The target is the large ribosomal subunit protein uL1 from Planctomycetota.

Target sequence: MKVRRSKRYKASAKEWSQAPLKLADAVKKLKTYTPTKFDQSIDCVVQLGIDTKQADQLIRGAVSLPHGIGKSKKVVAFCEDSDVEGAKKAGAIEAGNDELIQKIMGGWLDFDVAVASPKVMGKAGKLGKVLGPQGKMPSPKNGTVTADVITAVREFAAGKTDFKNDTGGNVHTIVGRYSFEESKLVENIQSFMNVIRRMRPVSAKGTYIKKVAISATMSPSVIVDVSEFNL

Starting minibinder sequence: MEELYRKLRELRRDFMELLREAPGLGDEELDRRFMALYNRMDRLEEEIFRADATDDEMDRAGGLFYRAAEVYLKLKAYIENR

Predicted starting complex, target first:
Amino acid sequence: MKVRRSKRYKASAKEWSQAPLKLADAVKKLKTYTPTKFDQSIDCVVQLGIDTKQADQLIRGAVSLPHGIGKSKKVVAFCEDSDVEGAKKAGAIEAGNDELIQKIMGGWLDFDVAVASPKVMGKAGKLGKVLGPQGKMPSPKNGTVTADVITAVREFAAGKTDFKNDTGGNVHTIVGRYSFEESKLVENIQSFMNVIRRMRPVSAKGTYIKKVAISATMSPSVIVDVSEFNL
Amino acid sequence: MEELYRKLRELRRDFMELLREAPGLGDEELDRRFMALYNRMDRLEEEIFRADATDDEMDRAGGLFYRAAEVYLKLKAYIENR
């Protein structure tokens, strides 16, 4: 039987099969794996045909998923004193300038996302030494540097998720929780994929979206058929 | 560090020039020039992170970078809303 020629997929058992599935079927298959006692996050990983040695091919951005990611992110805000209360009301766990900068320079990193007003960042450039290696330095490219800090805090705390390619050209982000309805995961993943498609570097050659996989924290990944994303 | 500061001031200048010219450009040309400046901004951001610099030098570089970023944000908003 041709199905027993599984070496094409490198699987040692059918539950480890790498055969691509349409997105809806991939999400359904992911949901068939044994659930854990925790509501696991669902990650989506996209392997891109980019040259990570060329800065004009690097992919970095953010996306607001239509159904959120099911968990608030810990957001800090670098802003002028007049915005501190508003930023905290919008969901920031800490907001401010000089004191917050010194707290972080002293080693406090217990947050997921930092947003910033450009006006404050002139005295916060030194944070690059600490936050740069962590991937937490605010950047205009993914919307974490913005004149409207309060809106940015609200969006990121509600589940706007950022992404950046790794050295192998893979981009990944959280697209929801295991408990999400299948349709919500599908819509979130489609939204993320649409953003990735629009970000194709002009200089990128060949197939841009090479592989897409989804997984829960404790499950094998499921490969998604990418033919509809390369159109 | 003086070369980095010069590049950052030039980045802001070039973003401002593109913002001024943008109403007269077609979509493809505007997008091409915007992405070229975006990539320059990205490379300079990485250069700042890798600089062996004092806190004061880093704060000055940050100030110059984020002044350019303000113009980038205006240009990005224009492109997204036209």

All structures and binding outcomes here are computed by a model, and none is measured.

Round 1 combines E45R and G63W. The binder's Glu45 forms a hydrogen bond with the target's Ser139 and a salt bridge with its Lys141, while binder Gly63 grazes target Met121 and Gly122. Predicted binding is greatly reduced, and the model cannot place the variant reliably. Arginine may repel Lys141, and tryptophan may not fit where glycine sat, but the effects cannot be separated.

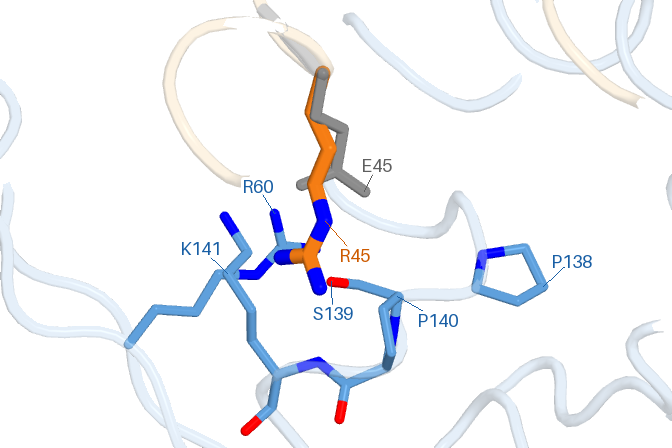
E45R, laid onto the earlier design's pose near target Ser139 and Lys141, with the old side chain gray, the new one orange and target residues blue. Dashes in these pictures mark polar contacts in a single prediction; some don't hold up in repeat predictions, and the text doesn't count them.

Round 2 tests D59E and L73M. Binder Asp59 lies against target Lys123 and Lys126, hydrogen-bonds to the backbone of Gly125 and Lys126, and forms a salt bridge with Lys126. Binder Leu73 only brushes target Pro118, Pro140, Val145 and Thr146. The variant ranks far lower and has no dependable pose. Glutamate keeps the charge, but its extra length may spoil the backbone bonds; methionine could also be responsible.

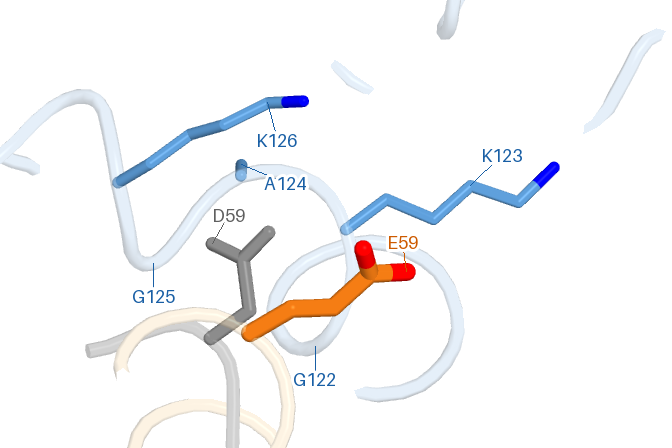
D59E beside the target segment from Gly122 to Lys126.

Round 3 introduces Y72F and L73F. Binder Tyr72 rests on target Pro140, and Leu73 sits loosely at the same patch. By the model, this variant is much less likely to bind, and its position is uncertain. A rigid ring at 73 may crowd the patch, although loss of the tyrosine hydroxyl cannot be excluded.

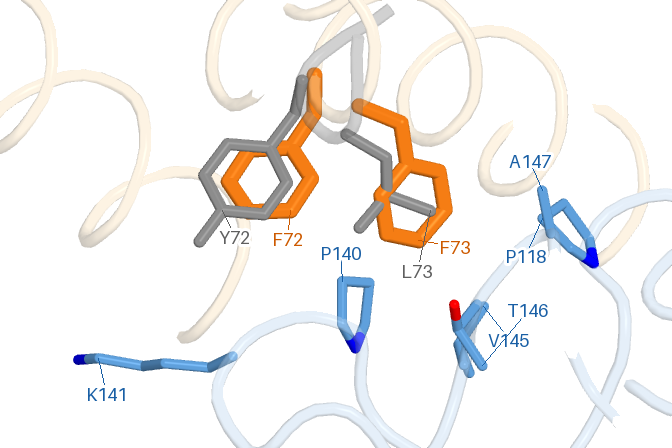
Y72F and L73F near target Pro118, Pro140, Val145 and Thr146.

In round 4 the replacements are Y38W and A69F. Binder Tyr38 hydrogen-bonds to the backbone of target Arg60 and leans on Lys141, while binder Ala69 touches target Pro140. The pair is expected to hurt badly, and no trustworthy complex emerges. Tryptophan removes the hydroxyl, and phenylalanine may be too large for the space beside Pro140.

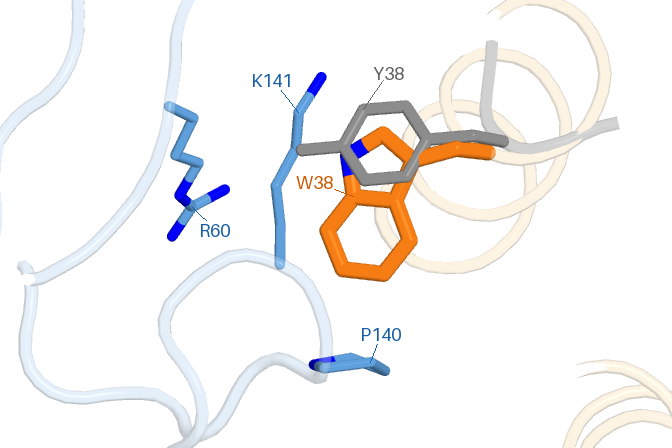
Y38W with target Arg60, Pro140 and Lys141.

Round 5 makes N39Q, R43E and D59Q. Binder Asn39 touches target Asp56, Arg43 touches target Ala55, and Asp59 holds the segment around target Lys126. Predicted binding is essentially unchanged. Gln39 reaches both Ala55 and Asp56, and Glu43 still meets Ala55. Gln59 gives up the salt bridge but hydrogen-bonds to the backbone of Gly122, Lys123, Gly125 and Lys126, while binder Asp55 no longer lies against Lys126. The backbone bonds may offset the lost charge pair. The starting sequence remains the best design so far.

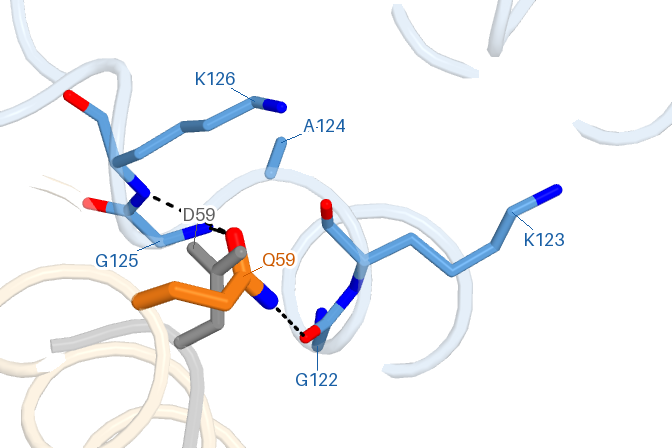
D59Q alongside target residues Gly122 to Lys126.

Round 6 tests D55W alone. Binder Asp55, in the third helix, contacts target Lys126 and forms a salt bridge with Lys129. Predicted binding is improved, and this becomes the best design so far. Trp55 lies against target Met105, Lys126, Lys129 and Val130. Elsewhere, binder Met58 gains contact with Gly128 and Leu73 settles onto Pro118 and Thr146, while Asp59 loses its Lys123 contact and its salt bridge. Covering nonpolar side chains and the hydrocarbon stems of the lysines with a broad ring is probably worth more here than pairing their charges.

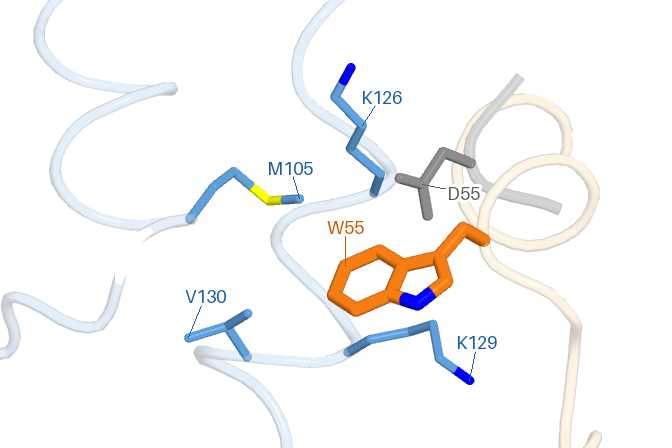
D55W among target Met105, Lys126, Lys129 and Val130.

Round 7 adds D31E, G63S and A69V. Binder Asp31 has no consistent target contact, Gly63 skims target Gly122 and Gly125, and Ala69 touches Pro140. The variant ranks higher, and all three replacements are carried forward. Ser63 hydrogen-bonds to the backbone of Gly122, Val69 reaches Val145 as well as Pro140, and Glu31 stays clear of the target. Small additions at 63 and 69 may fill gaps that large rings could not, though this round does not show which replacement matters.

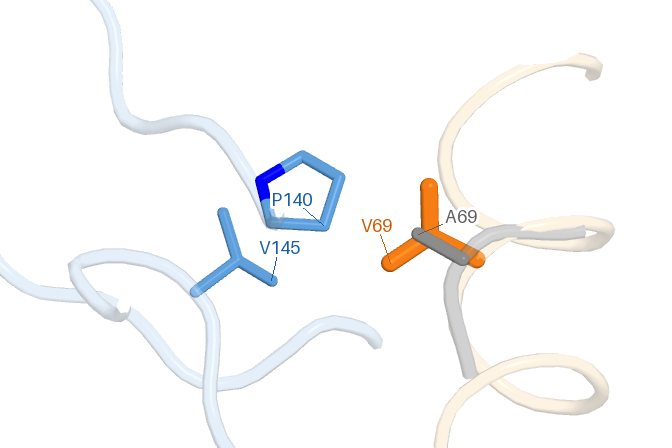
A69V next to target Pro140 and Val145.

Round 8 tries S63Q, replacing the binder serine that bonds to the backbone of target Gly122. This is expected to hurt binding. Gln63 makes only a glancing contact with Gly122, and the hydrogen bond is gone. The helix probably passes too close here for a long side chain to point its polar end at that backbone.

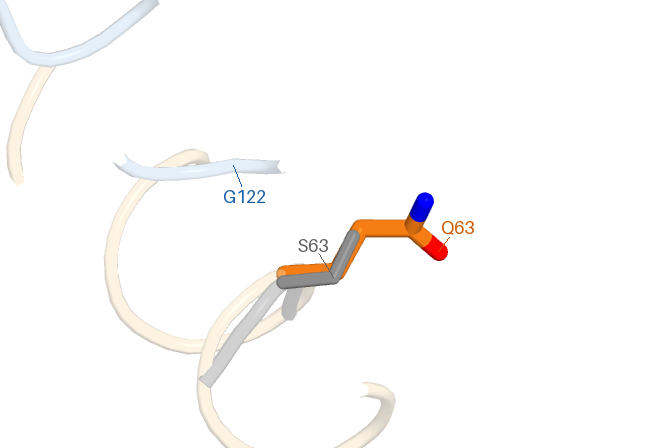
S63Q facing target Gly122.

Round 9 pairs D59A with L73R. In the best design so far, Asp59 touches target Lys126 and bonds to its backbone, and Leu73 lies on target Pro118, Val145 and Thr146. Predicted binding falls steeply, leaving no credible pose. Alanine cannot make a side-chain hydrogen bond, and arginine brings charge to a largely nonpolar patch; either could explain the drop.

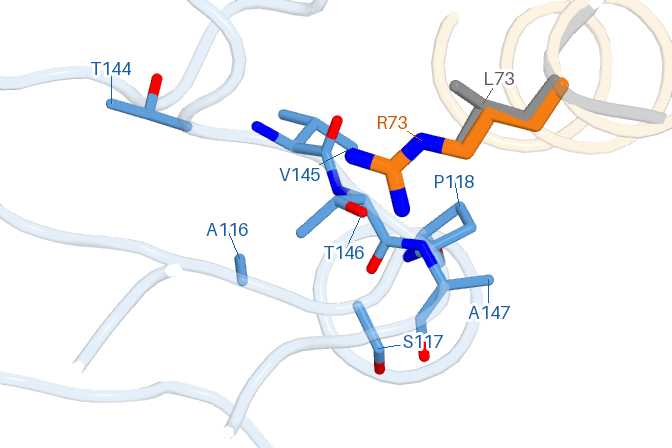
L73R, laid onto the earlier design's pose near target Pro118, Val145 and Thr146.

Round 10 changes one residue, E70Q, where the binder's glutamate rests against target Pro118. The variant is less likely to bind, by the model. Gln70 keeps the same contact, so the contacts do not explain the result. A longer-range attraction between glutamate and this lysine-rich surface, including nearby Lys119, is one possibility.

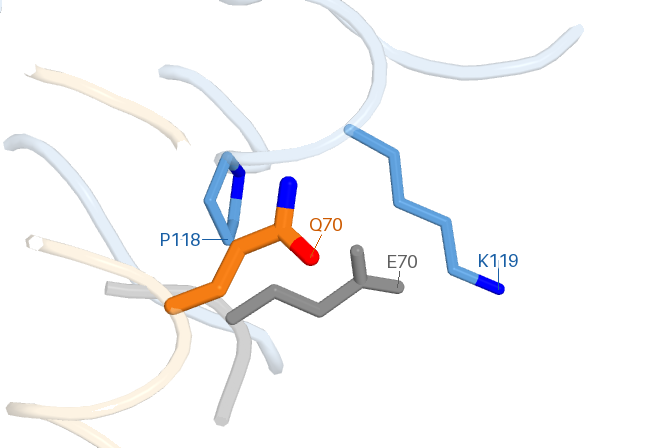
E70Q with target Pro118 and Lys119.

Round 11 combines D59M and S63N. Binder Asp59 and Ser63 hydrogen-bond to the target backbone at Lys126 and Gly122, respectively. The design ranks far lower, and the model finds no convincing placement. Methionine lacks a comparable polar group and asparagine is bulkier than serine, so both backbone attachments may be disturbed.

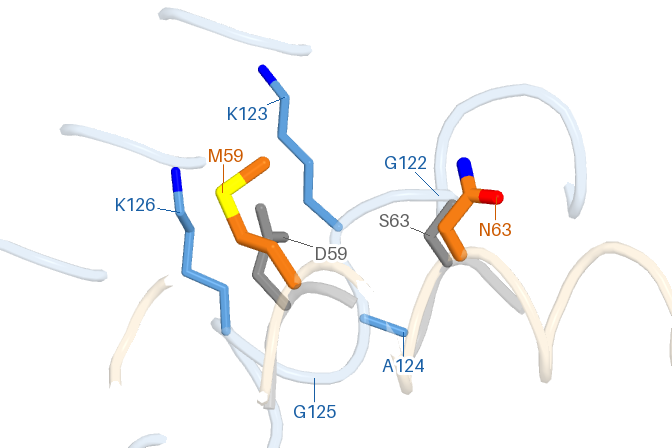
D59M and S63N along the target stretch from Gly122 to Lys126.

Round 12 makes F49L, D59N and Y66F. Binder Phe49 covers target Gly128, Gly132 and Met137, and Asp59 bonds to the Lys126 backbone. Binder Tyr66 lies against target Met121, Met137 and Val145 and hydrogen-bonds to the backbone of Pro138. Predicted binding is reduced. Asn59 preserves the aspartate's contacts, but Leu49 hardly reaches the glycines, and binder Met58 loses Gly128. Phe66 keeps the nonpolar contacts without the hydrogen bond. The missing hydroxyl and the thinner coverage at 49 are both plausible causes.

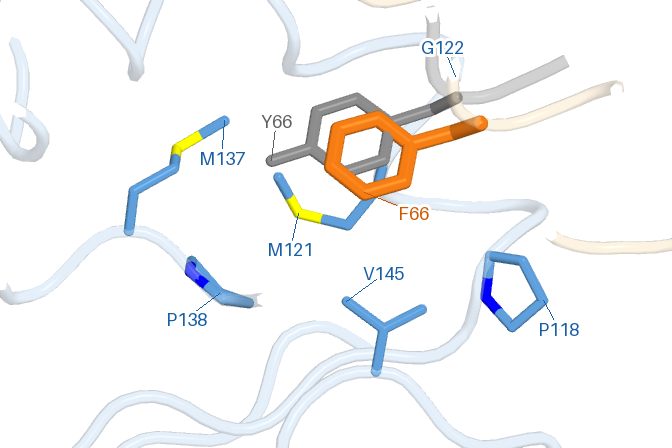
Y66F among target Pro118, Met121, Met137, Pro138 and Val145.

Round 13 tests D59Q with G62Y. Asp59 is attached to target Lys126, and binder Gly62 makes only faint contact with target Gly125. The model finds this variant more likely to bind, and it becomes the best design so far. Gln59 hydrogen-bonds to the backbone of Gly122, Gly125 and Lys126, and Tyr62 spreads over Gly125, Gly128 and Met137. Binder Tyr66 gains Pro118, while Phe49 loses Gly128 and Met137 and Met58 loses Lys126. The target's glycines probably leave a flat surface suited to a ring, although Tyr62 is not tested apart from Gln59.

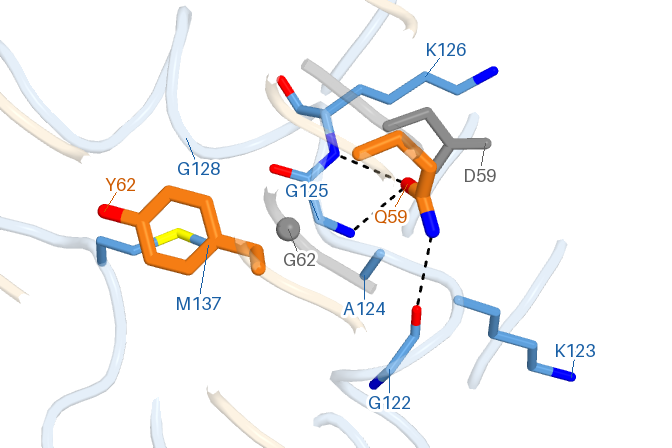
D59Q and G62Y with target Gly122, Gly125, Lys126, Gly128 and Met137.

Round 14 introduces F49H at a binder position that now touches only target Gly132. Predicted binding stays about the same, and Phe49 is retained. His49 has no persistent target contact, and Tyr66 picks up Gly122. With Tyr62 covering Gly128 and Met137, position 49 appears to contribute little.

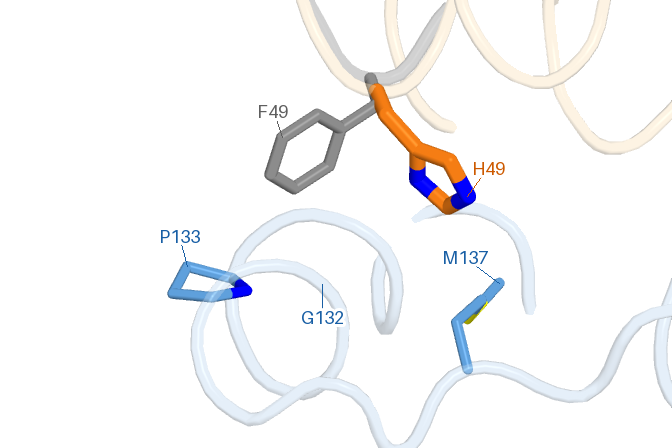
F49H near target Gly132, Pro133 and Met137.

Round 15 tests Q59E, replacing the binder amide that bonds to the backbone of target Gly122, Gly125 and Lys126. The variant ranks lower. Glu59 still touches Gly125 and Lys126 but makes none of those hydrogen bonds, and Tyr66 loses Pro118. The two side chains are nearly the same shape, but only glutamine can donate hydrogen bonds to backbone carbonyls, which probably matters more than a negative charge near the lysines.

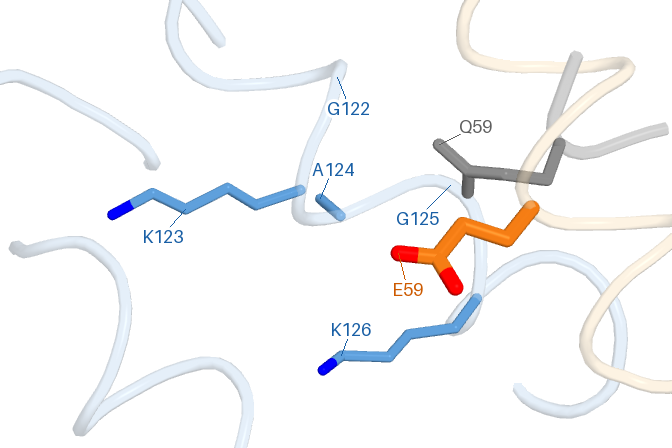
Q59E beside target residues Gly122 to Lys126.

In round 16, M58T shortens a binder side chain that lies on target Gly128 and Lys129. Predicted binding is virtually unchanged, and the replacement is not kept. Thr58 holds on to Lys129 but not Gly128, suggesting that the Gly128 contact is dispensable at this position.

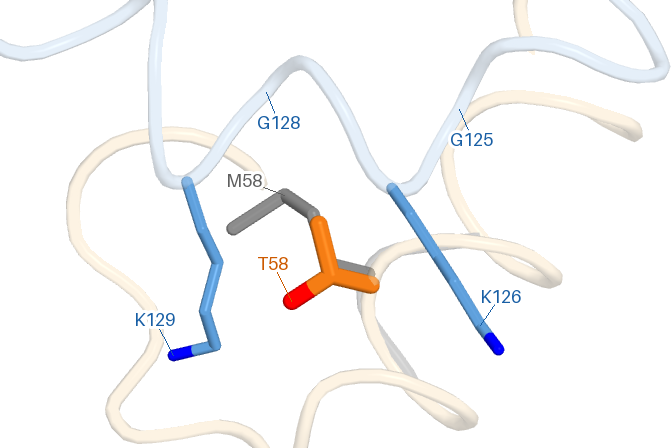
M58T with target Gly125, Lys126, Gly128 and Lys129.

Round 17 tries M58Y, starting from the same methionine and its contacts with target Gly128 and Lys129. The replacement is expected to hurt. Tyr58 touches only Lys129, and binder Tyr66 loses Pro118. Since threonine also gives up Gly128 without a clear penalty, the likelier cause is that the bulky ring shifts the helix.

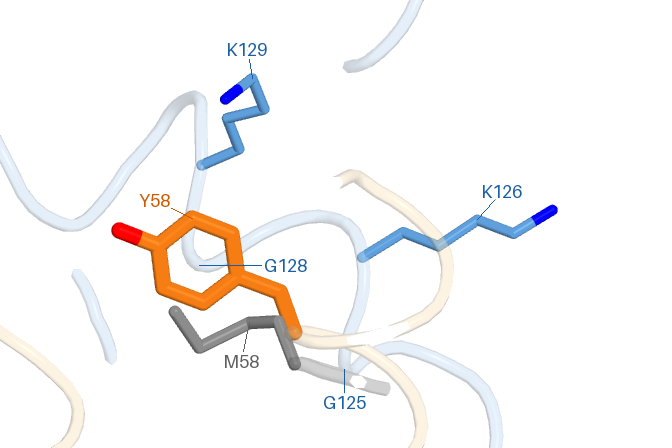
M58Y with target Gly125, Lys126, Gly128 and Lys129.

Round 18 tests R43E, where the binder's arginine only grazes target Ala55. The variant ranks about level with the best design so far and is not adopted. Glu43 makes no lasting target contact, so this position is probably too peripheral for its charge to matter.

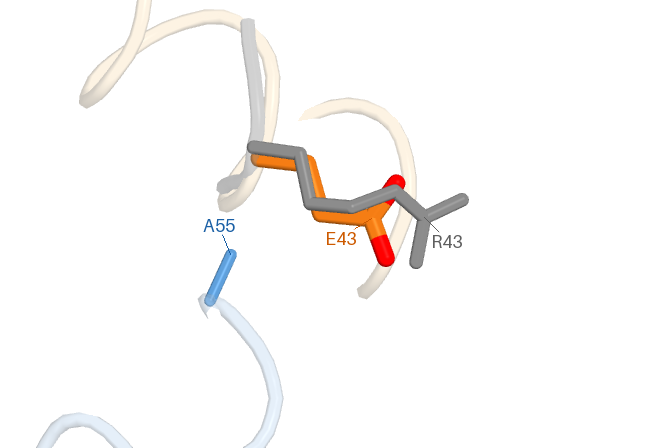
R43E near target Ala55.

The best design overall is that of round 13, carrying D31E, D55W, D59Q, G62Y, G63S and A69V. Its predicted binding is greatly improved over the start, and the model is confident in its interface.

Final sequence: MEELYRKLRELRRDFMELLREAPGLGDEELERRFMALYNRMDRLEEEIFRADATWDEMQRAYSLFYRAVEVYLKLKAYIENR

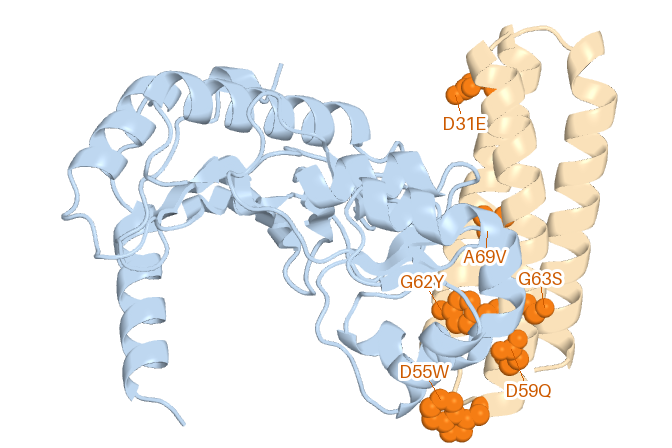
The whole final complex, with the target pale blue, the binder pale orange and the side chains that differ from the start as orange spheres.

The predictions favor a binder whose third helix covers the target's nonpolar surfaces and hydrogen-bonds to its exposed backbone. The clearest preferences are tryptophan at binder position 55, against target Met105, Val130 and the stems of Lys126 and Lys129, and glutamine over glutamate at 59, facing the backbone from Gly122 to Lys126. Alongside Gln59, tyrosine at 62 suits the surface of Gly125, Gly128 and Met137. Position 63 favors a small residue such as serine, although its bond to Gly122 is not a steady feature of the final complex.

Around target Pro118, Pro140 and Val145, the favored design has binder Phe65, Tyr72 and Leu73, a compact valine at 69, glutamate rather than glutamine at 70, and Tyr66 bonded to the Pro138 backbone. From the second helix, Asp42 pairs with target Lys141 and Glu45 bonds to Ser139. Position 43 tolerates charge reversal, and 49 tolerates histidine once Tyr62 is present.

The predictions argue against tyrosine at 58, glutamate at 59 and longer side chains at 63. Arginine at 45, a large ring at 38 in place of tyrosine or at 69, and substitutes for Leu73 also look risky, though each is tested only alongside another replacement. Despite the target's many lysines, close fit and backbone hydrogen bonds appear to count for more in the model than negative charge alone.